The target is a STAS domain-containing protein from Geodermatophilaceae.

Target sequence: MTAVTPPPAGTARTEVVVGDAGLICARGHLTSLGADLVRGTADRLRDSGHRRVVLDLRGVRGADDDALRILRELHSEFALAGGELLIRS

Starting minibinder: PLRVPIGSVEKAFEDGEEFIDFVRHHSEFYIRKVRKAKDRKAKRYWKNRLRLFYEYTREAAEQVSRELPLDEEELERLFDEMEEVLNSD

Predicted complex (target, then binder):
């Protein structure tokens, strides 16, 4: 049996938690995959009726450049759709 | 809730249905990006991201199936759909 080796110490890892009332929390290092999953989650919340989504990034210690670009695009997409993405950082 | 690593991301799931909803929603997101890609470079980029999501999610699904009841037929249908897109070009 071959087990997946956990990342080495210091390797970035994103934790994503979905809370009540349109809240998404991210912690750790925001990778491009992490940002994609935040975007997909936010899109799902918007489609299910949440015009306002809060993205709490206060636990994020760093981010890939691609991840930051994805979040900026998401913020613009929410505004264009008449909704609101509130980013706490 | 079961904490599940999905590549560089860790996410908690209450049950198998929530995991399947997660896979369905994000697979649809990636597939849409591949299908709407404007040129060959963009299509390759999004196919690469879909491939990574597919691979990590298959690993995650093995863990989930050991710990939670899981509609494996629906999940395999979703994986088949992603495979079809990945192999179409």
């Amino acid at each position: 049996m071959t087990a997946v080796t956990p990342p080495p110490a210091g390797t970035a890892r994103t934790e994503v938690v979905v809370g009540d009332a349109g809240l998404i929390c991210a912690r750790g290092h925001l990778t491009s995959l992490g940002a994609d999953l935040v975007r997909g989650t936010a899109d799902r919340l918007r489609d299910s009726g949440h015009r306002r989504v809060v993205l709490d990034l206060r636990g994020v210690r760093g981010a890939d450049d691609d991840a930051l670009r994805i979040l900026r695009e998401l913020h613009s997409e929410f505004a264009l759709a008449g909704g609101e993405l509130l980013i706490r950082s | 809730p079961l904490r599940v690593p999905i590549g560089s991301v860790e996410k908690a799931f209450e049950d198998g249905e929530e995991f399947i909803d997660f896979v369905r929603h994000h697979s649809e997101f990636y597939i849409r990006k591949v299908r709407k890609a404007k040129d060959r470079k963009a299509k390759r980029y999004w196919k690469n991201r879909l491939r990574l999501f597919y691979e990590y999610t298959r690993e995650a699904a093995e863990q989930v199936s050991r710990e939670l009841p899981l509609d494996e037929e629906e999940l395999e249908r979703l994986f088949d759909e992603m495979e079809e897109v990945l192999n179409s070009d």

Every structure and effect described here is computed, and none has been measured.

The first trial changes the binder's Glu10 to Ala, and the variant is predicted to bind far more weakly than the baseline, which is the starting design. Glu10 sits in the second strand, hydrogen bonding backbone to backbone with target Thr14 and Val16. Alanine could keep those bonds and would remove a like charge near target Glu15, yet the variant has no reliable bound structure. The contacts don't explain the loss.

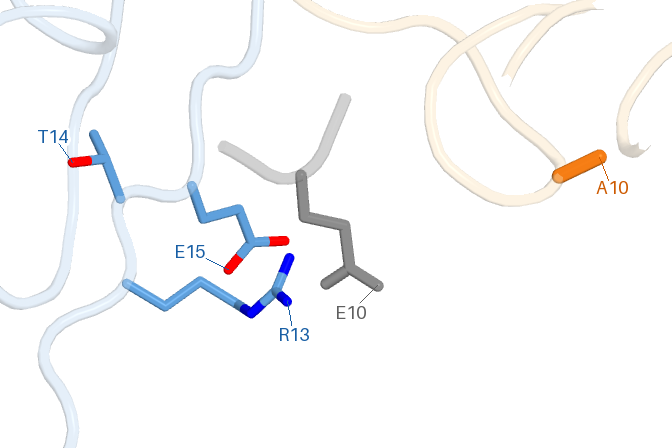
Glu10 to Ala, overlaid on the earlier design's pose near target Arg13, Thr14 and Glu15, with the old side chain gray, the new one orange and target residues blue. Dashes in these pictures mark polar contacts in a single prediction; the discussion ignores those that don't recur across predictions.

Predicted affinity after Arg49 to Met, in the binder's second helix, stands far below the baseline's. The arginine forms a salt bridge with target Asp36 and a hydrogen bond to the backbone of target Ser32. Methionine is long but uncharged and can replace neither, which may be why no dependable docking emerges.

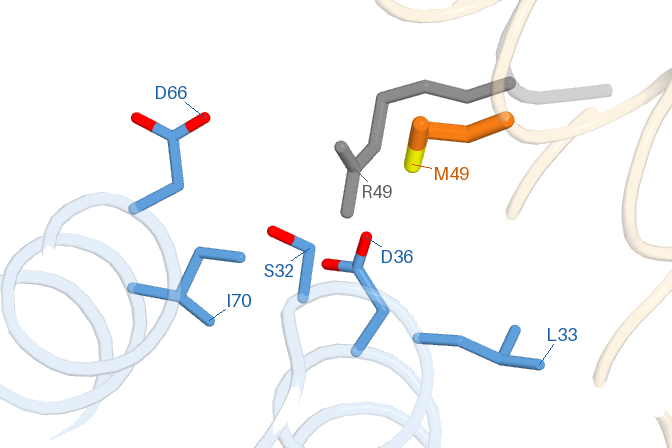
Arg49 to Met, with target Ser32, Leu33, Asp36, Asp66 and Ile70.

With Arg3 to Gln in the binder's first strand, the modelled interaction is essentially unaffected. The salt bridge to target Glu15 goes, glutamine finds no lasting partner, and binder Gly7 loses its backbone hydrogen bond to target Arg13. Salt bridges open to water often contribute little, and this one appears dispensable. The baseline keeps Arg3.

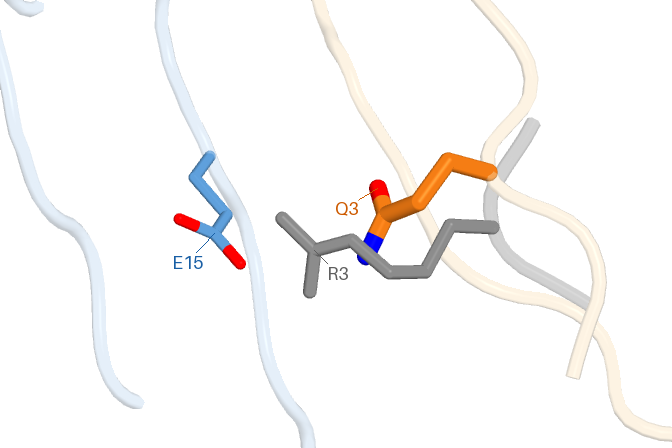
Arg3 to Gln, with target Glu15.

Gly7 to Thr on the binder sends predicted binding sharply down. Gly7 lies in the loop before the second strand, where its backbone bonds to target Arg13, and with threonine the binder can't be placed with confidence. Glycine allows backbone angles that a β-branched residue resists, so the loop may need that freedom.

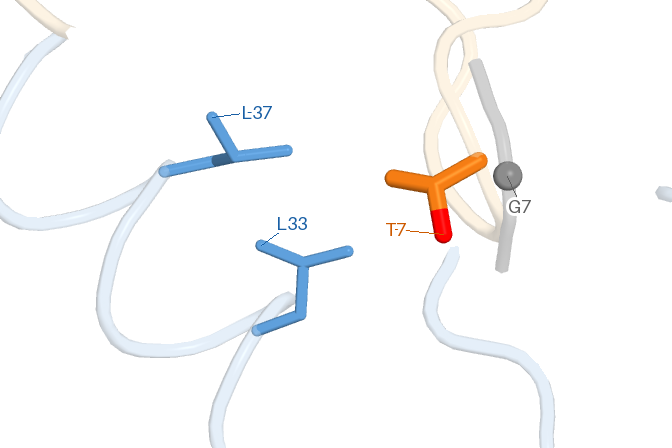
Gly7 to Thr, with target Leu33 and Leu37.

The Asp21 to Pro variant is computed to underperform the baseline by a wide margin. Asp21, in the binder's first helix, forms a salt bridge with target Arg44, while the proline variant has no convincing pose. Proline removes the charge and also the backbone NH that a helix relies on. A distorted helix is a plausible cause, but this trial can't separate the two effects.

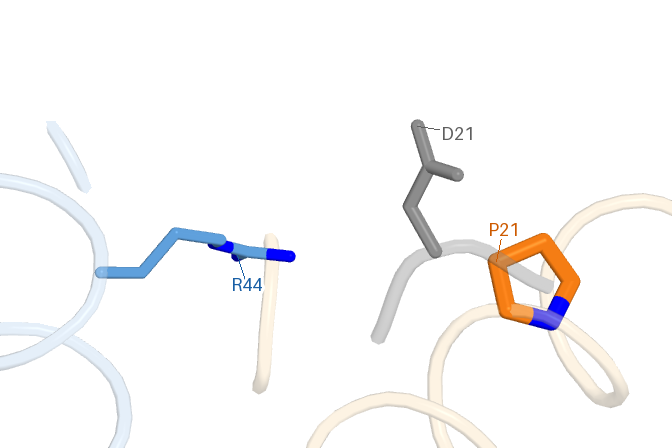
Asp21 to Pro, with target Arg44.

Expected affinity after Ala12 to Pro, in the binder's second strand, stands far above the baseline's. Alanine only grazes target Val16, whereas proline rests against target Val17. Binder Lys11 now packs against target Val16, and binder His26 gains a hydrogen bond to the backbone of target Leu37. The hydrogen bonds from binder Gly7 to target Arg13 and from binder Tyr30 to target Asp36 disappear. The ring probably adds nonpolar contact while stiffening the strand in a useful shape. Pro12 joins the baseline.

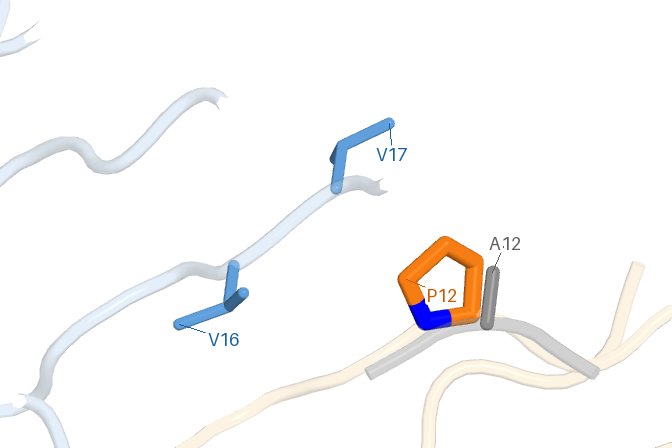
Ala12 to Pro, with target Val16 and Val17.

When Glu10 to Ala is tried on this new baseline, the predicted interaction suffers badly. Alanine keeps the backbone bonds to target Thr14 and Val16, and the changes come elsewhere. Binder Lys11 leaves target Val16, and binder Phe29 and Arg32 lose their packing and salt bridge, respectively, with target Asp43. Binder His25 gains contact with target Gly40 and the Tyr30 bond to target Asp36 returns, which suggests the whole binder settles a little differently.

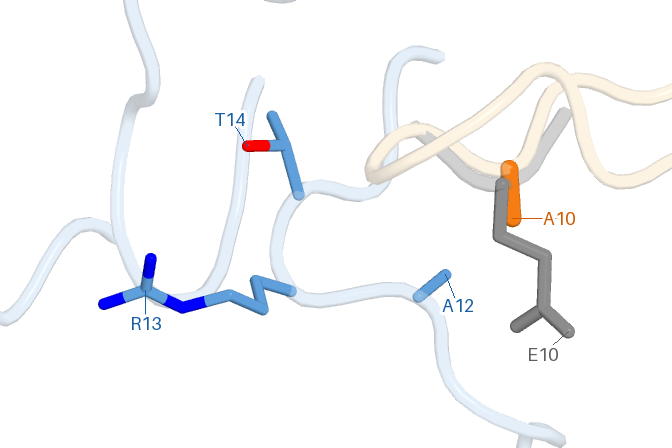
Glu10 to Ala, with target Ala12, Arg13 and Thr14.

Glu10 to Ser on the binder also puts modelled binding far below the baseline. The strand pairing survives and Tyr30 again bonds to target Asp36, but binder His26 loses its bond to target Leu37, and binder Phe29 comes off target Gly40 and Asp43. A small polar residue is no substitute here. Glutamate may help seat this baseline indirectly, though its own contacts don't show how.

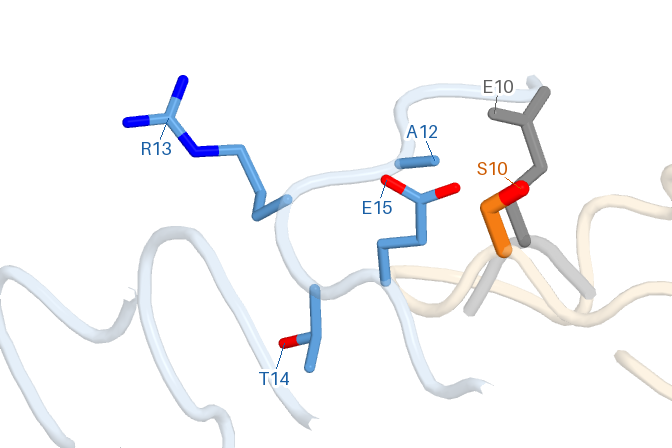
Glu10 to Ser, with target Ala12, Arg13, Thr14 and Glu15.

The Pro5 to Lys variant's predicted binding falls well short of the baseline's. Neither residue, in the binder's first strand, holds a consistent contact with the target. Even so, binder Phe29 and Arg32 let go of target Asp43, while Tyr30 regains its bond to target Asp36. The effect looks indirect, perhaps because proline shapes the chain leading into the binding loop.

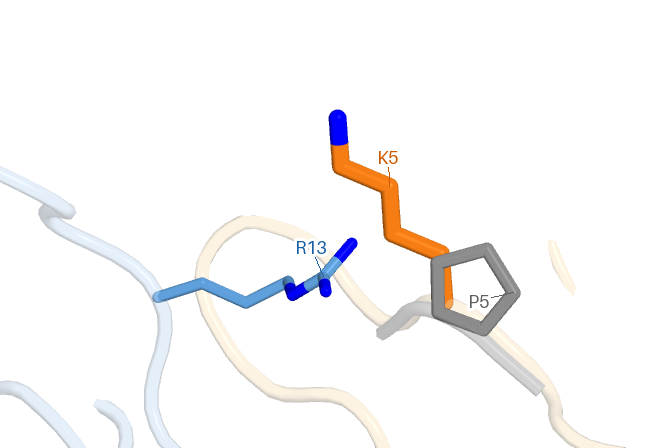
Pro5 to Lys, with target Arg13.

Computed affinity after Phe29 to Glu, in the binder's first helix, lands far below the baseline's. The phenyl ring lies across target Arg39, Gly40 and Asp43, where glycine's lack of a side chain leaves room for a flat group. Glutamate gives up that packing and brings a negative charge close to Asp43, and both likely hurt. The Tyr30 bond to target Asp36 reappears, again without rescuing the variant.

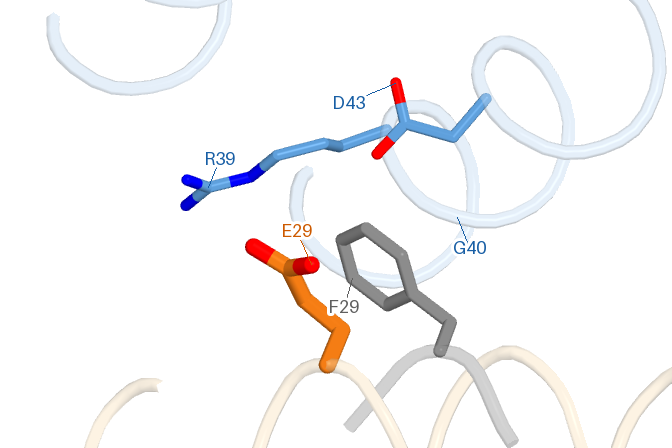
Phe29 to Glu, with target Arg39, Gly40 and Asp43.

With Ser8 to Asp in the binder's loop, the predicted interaction benefits. Serine pairs its backbone with target Thr14, and both touches and hydrogen bonds to target Thr31. Aspartate keeps all of that and adds packing and a backbone hydrogen bond with target Arg13, apparently extending the pairing between the chains. Its charge may suit the nearby arginine too, although no salt bridge is seen. Asp8 is carried forward alongside Pro12.

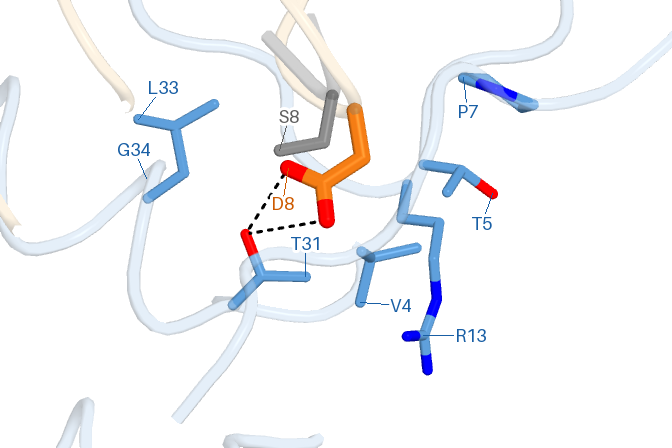
Ser8 to Asp, with target residues including Arg13, Thr31, Leu33 and Gly34.

Arg49 to Lys on the binder leaves expected binding flat against the baseline. Both residues form a salt bridge with target Asp36 and sit near the like charge of target Arg39. Lysine also packs against Asp36, hydrogen bonds to target Ser32 and forms a salt bridge with target Asp66, while binder His25 bonds to the backbone of target Gly40. The extra contacts bring no net gain, so Arg49 stays. Taken with the methionine result, this suggests that positive charge is what matters here.

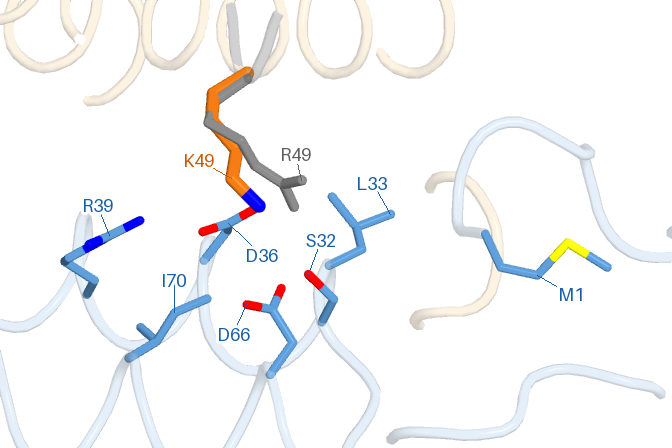
Arg49 to Lys, with target residues including Ser32, Asp36, Arg39 and Asp66.

Tried with both Asp8 and Pro12 in place, the Glu10 to Ala variant parallels the baseline in predicted binding. The backbone bonds to target Thr14 and Val16 persist, binder Lys11 slips off Val16, and binder Arg49 picks up a hydrogen bond to target Ser32. Only Asp8 distinguishes this from the previous alanine trial, so its added hold may make the glutamate side chain less necessary. A replacement's effect can depend heavily on its background. Glu10 is retained.

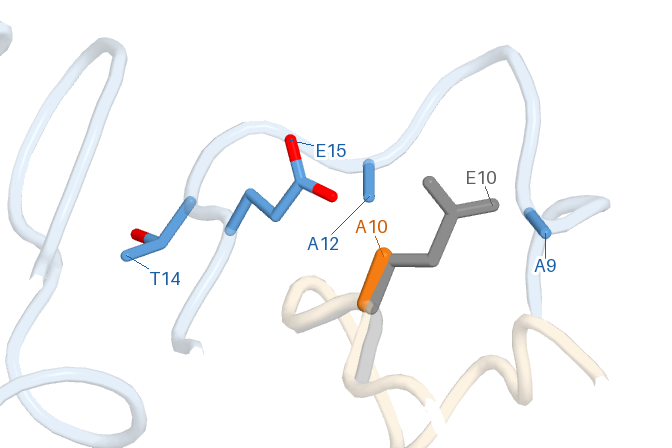
Glu10 to Ala, with target Ala9, Ala12, Thr14 and Glu15.

Modelled affinity after Val9 to Lys drops far below the baseline's. From the binder's second strand, valine nestles among target Thr14, Val16, Leu33 and Leu37, a largely nonpolar patch where a strand meets a helix. Lysine would push a long, charged side chain into that space, which probably explains why the variant yields no trustworthy complex.

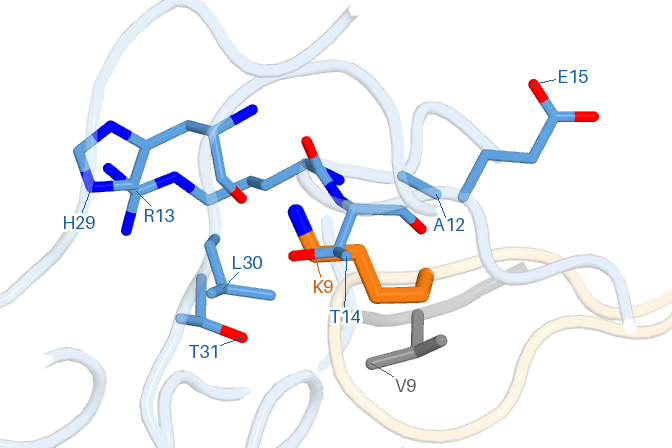
Val9 to Lys, overlaid on the earlier design's pose, with target residues including Arg13, Thr14, Leu30 and Thr31.

With Tyr30 to Phe in the binder's first helix, the computed interaction improves. In the baseline, tyrosine only brushes target Asp36. Phenylalanine packs against it, and binder Arg49 gains a hydrogen bond to target Ser32. Dropping the hydroxyl may let the ring sit closer without burying an unpaired polar group. This fits the earlier variants in which restoring the tyrosine's hydrogen bond came with no benefit. Phe30 enters the baseline.

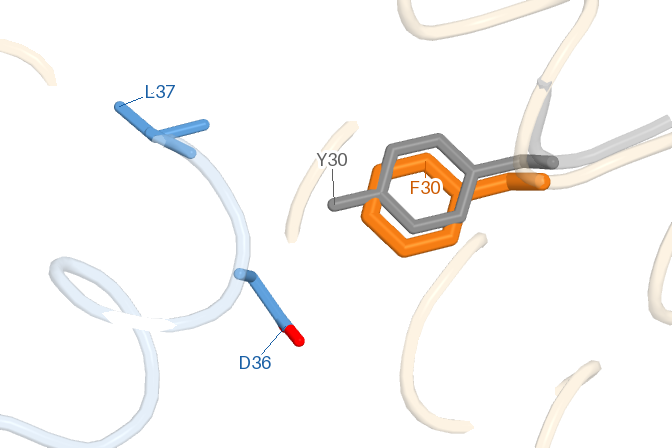
Tyr30 to Phe, with target Asp36 and Leu37.

Lys11 to Val, in the binder's second strand, leaves predicted binding level with the baseline. Lysine packs against target Val16, presumably through its hydrocarbon stem. The shorter valine makes only glancing contact with target Val16 and Leu37, while binder Val9 gains contact with target Gly34. These small changes may cancel, and Lys11 is kept.

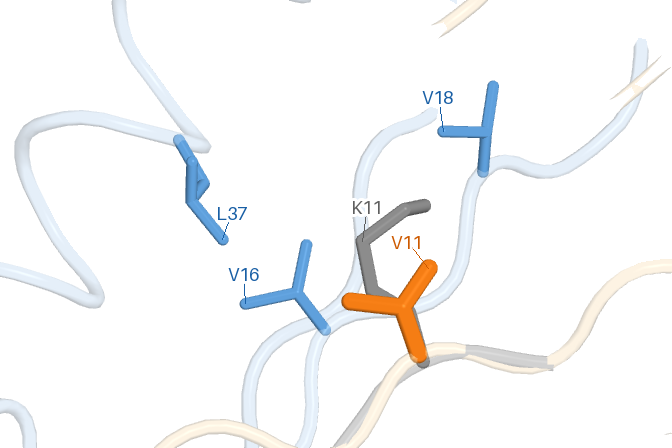
Lys11 to Val, with target Val16, Val18 and Leu37.

The best design overall carries Ser8 to Asp, Ala12 to Pro and Tyr30 to Phe. Its interface is modelled with confidence, and it is predicted to bind far better than the starting design.

Final sequence: PLRVPIGDVEKPFEDGEEFIDFVRHHSEFFIRKVRKAKDRKAKRYWKNRLRLFYEYTREAAEQVSRELPLDEEELERLFDEMEEVLNSD

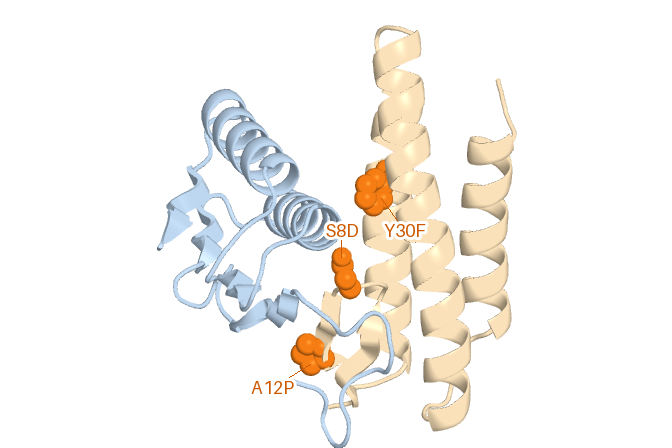
The whole final complex, with the target pale blue, the binder pale orange and the side chains that differ from the start as orange spheres.

The predictions favor a binder that pairs a strand with the target's Arg13 to Val17 stretch and covers the neighboring helix. Along that binder segment, they favor aspartate at 8 against target Arg13 and Thr31, a compact nonpolar residue at 9 facing target Leu33 and Leu37, and proline at 12 against target Val17. Position 10 supplies backbone bonds, with glutamate the safest choice, since alanine is tolerated only alongside Asp8.

Over the target helix, the predictions favor phenylalanine at binder position 29 above Gly40, phenylalanine at 30 against Asp36, and arginine or lysine at 49 to pair with Asp36. Binder Phe22, His26 and Phe53 cover target Leu37, and binder Arg32 pairs with target Asp43, though none of these is tested by replacement. Binder positions 3 and 11 appear more forgiving.

The predictions argue against burying a charge at binder position 9, placing an acid at 29, removing the positive charge at 49 or putting proline into the helix at 21. They also favor leaving the binder's Pro5 and Gly7 alone, probably for the shape they give the chain.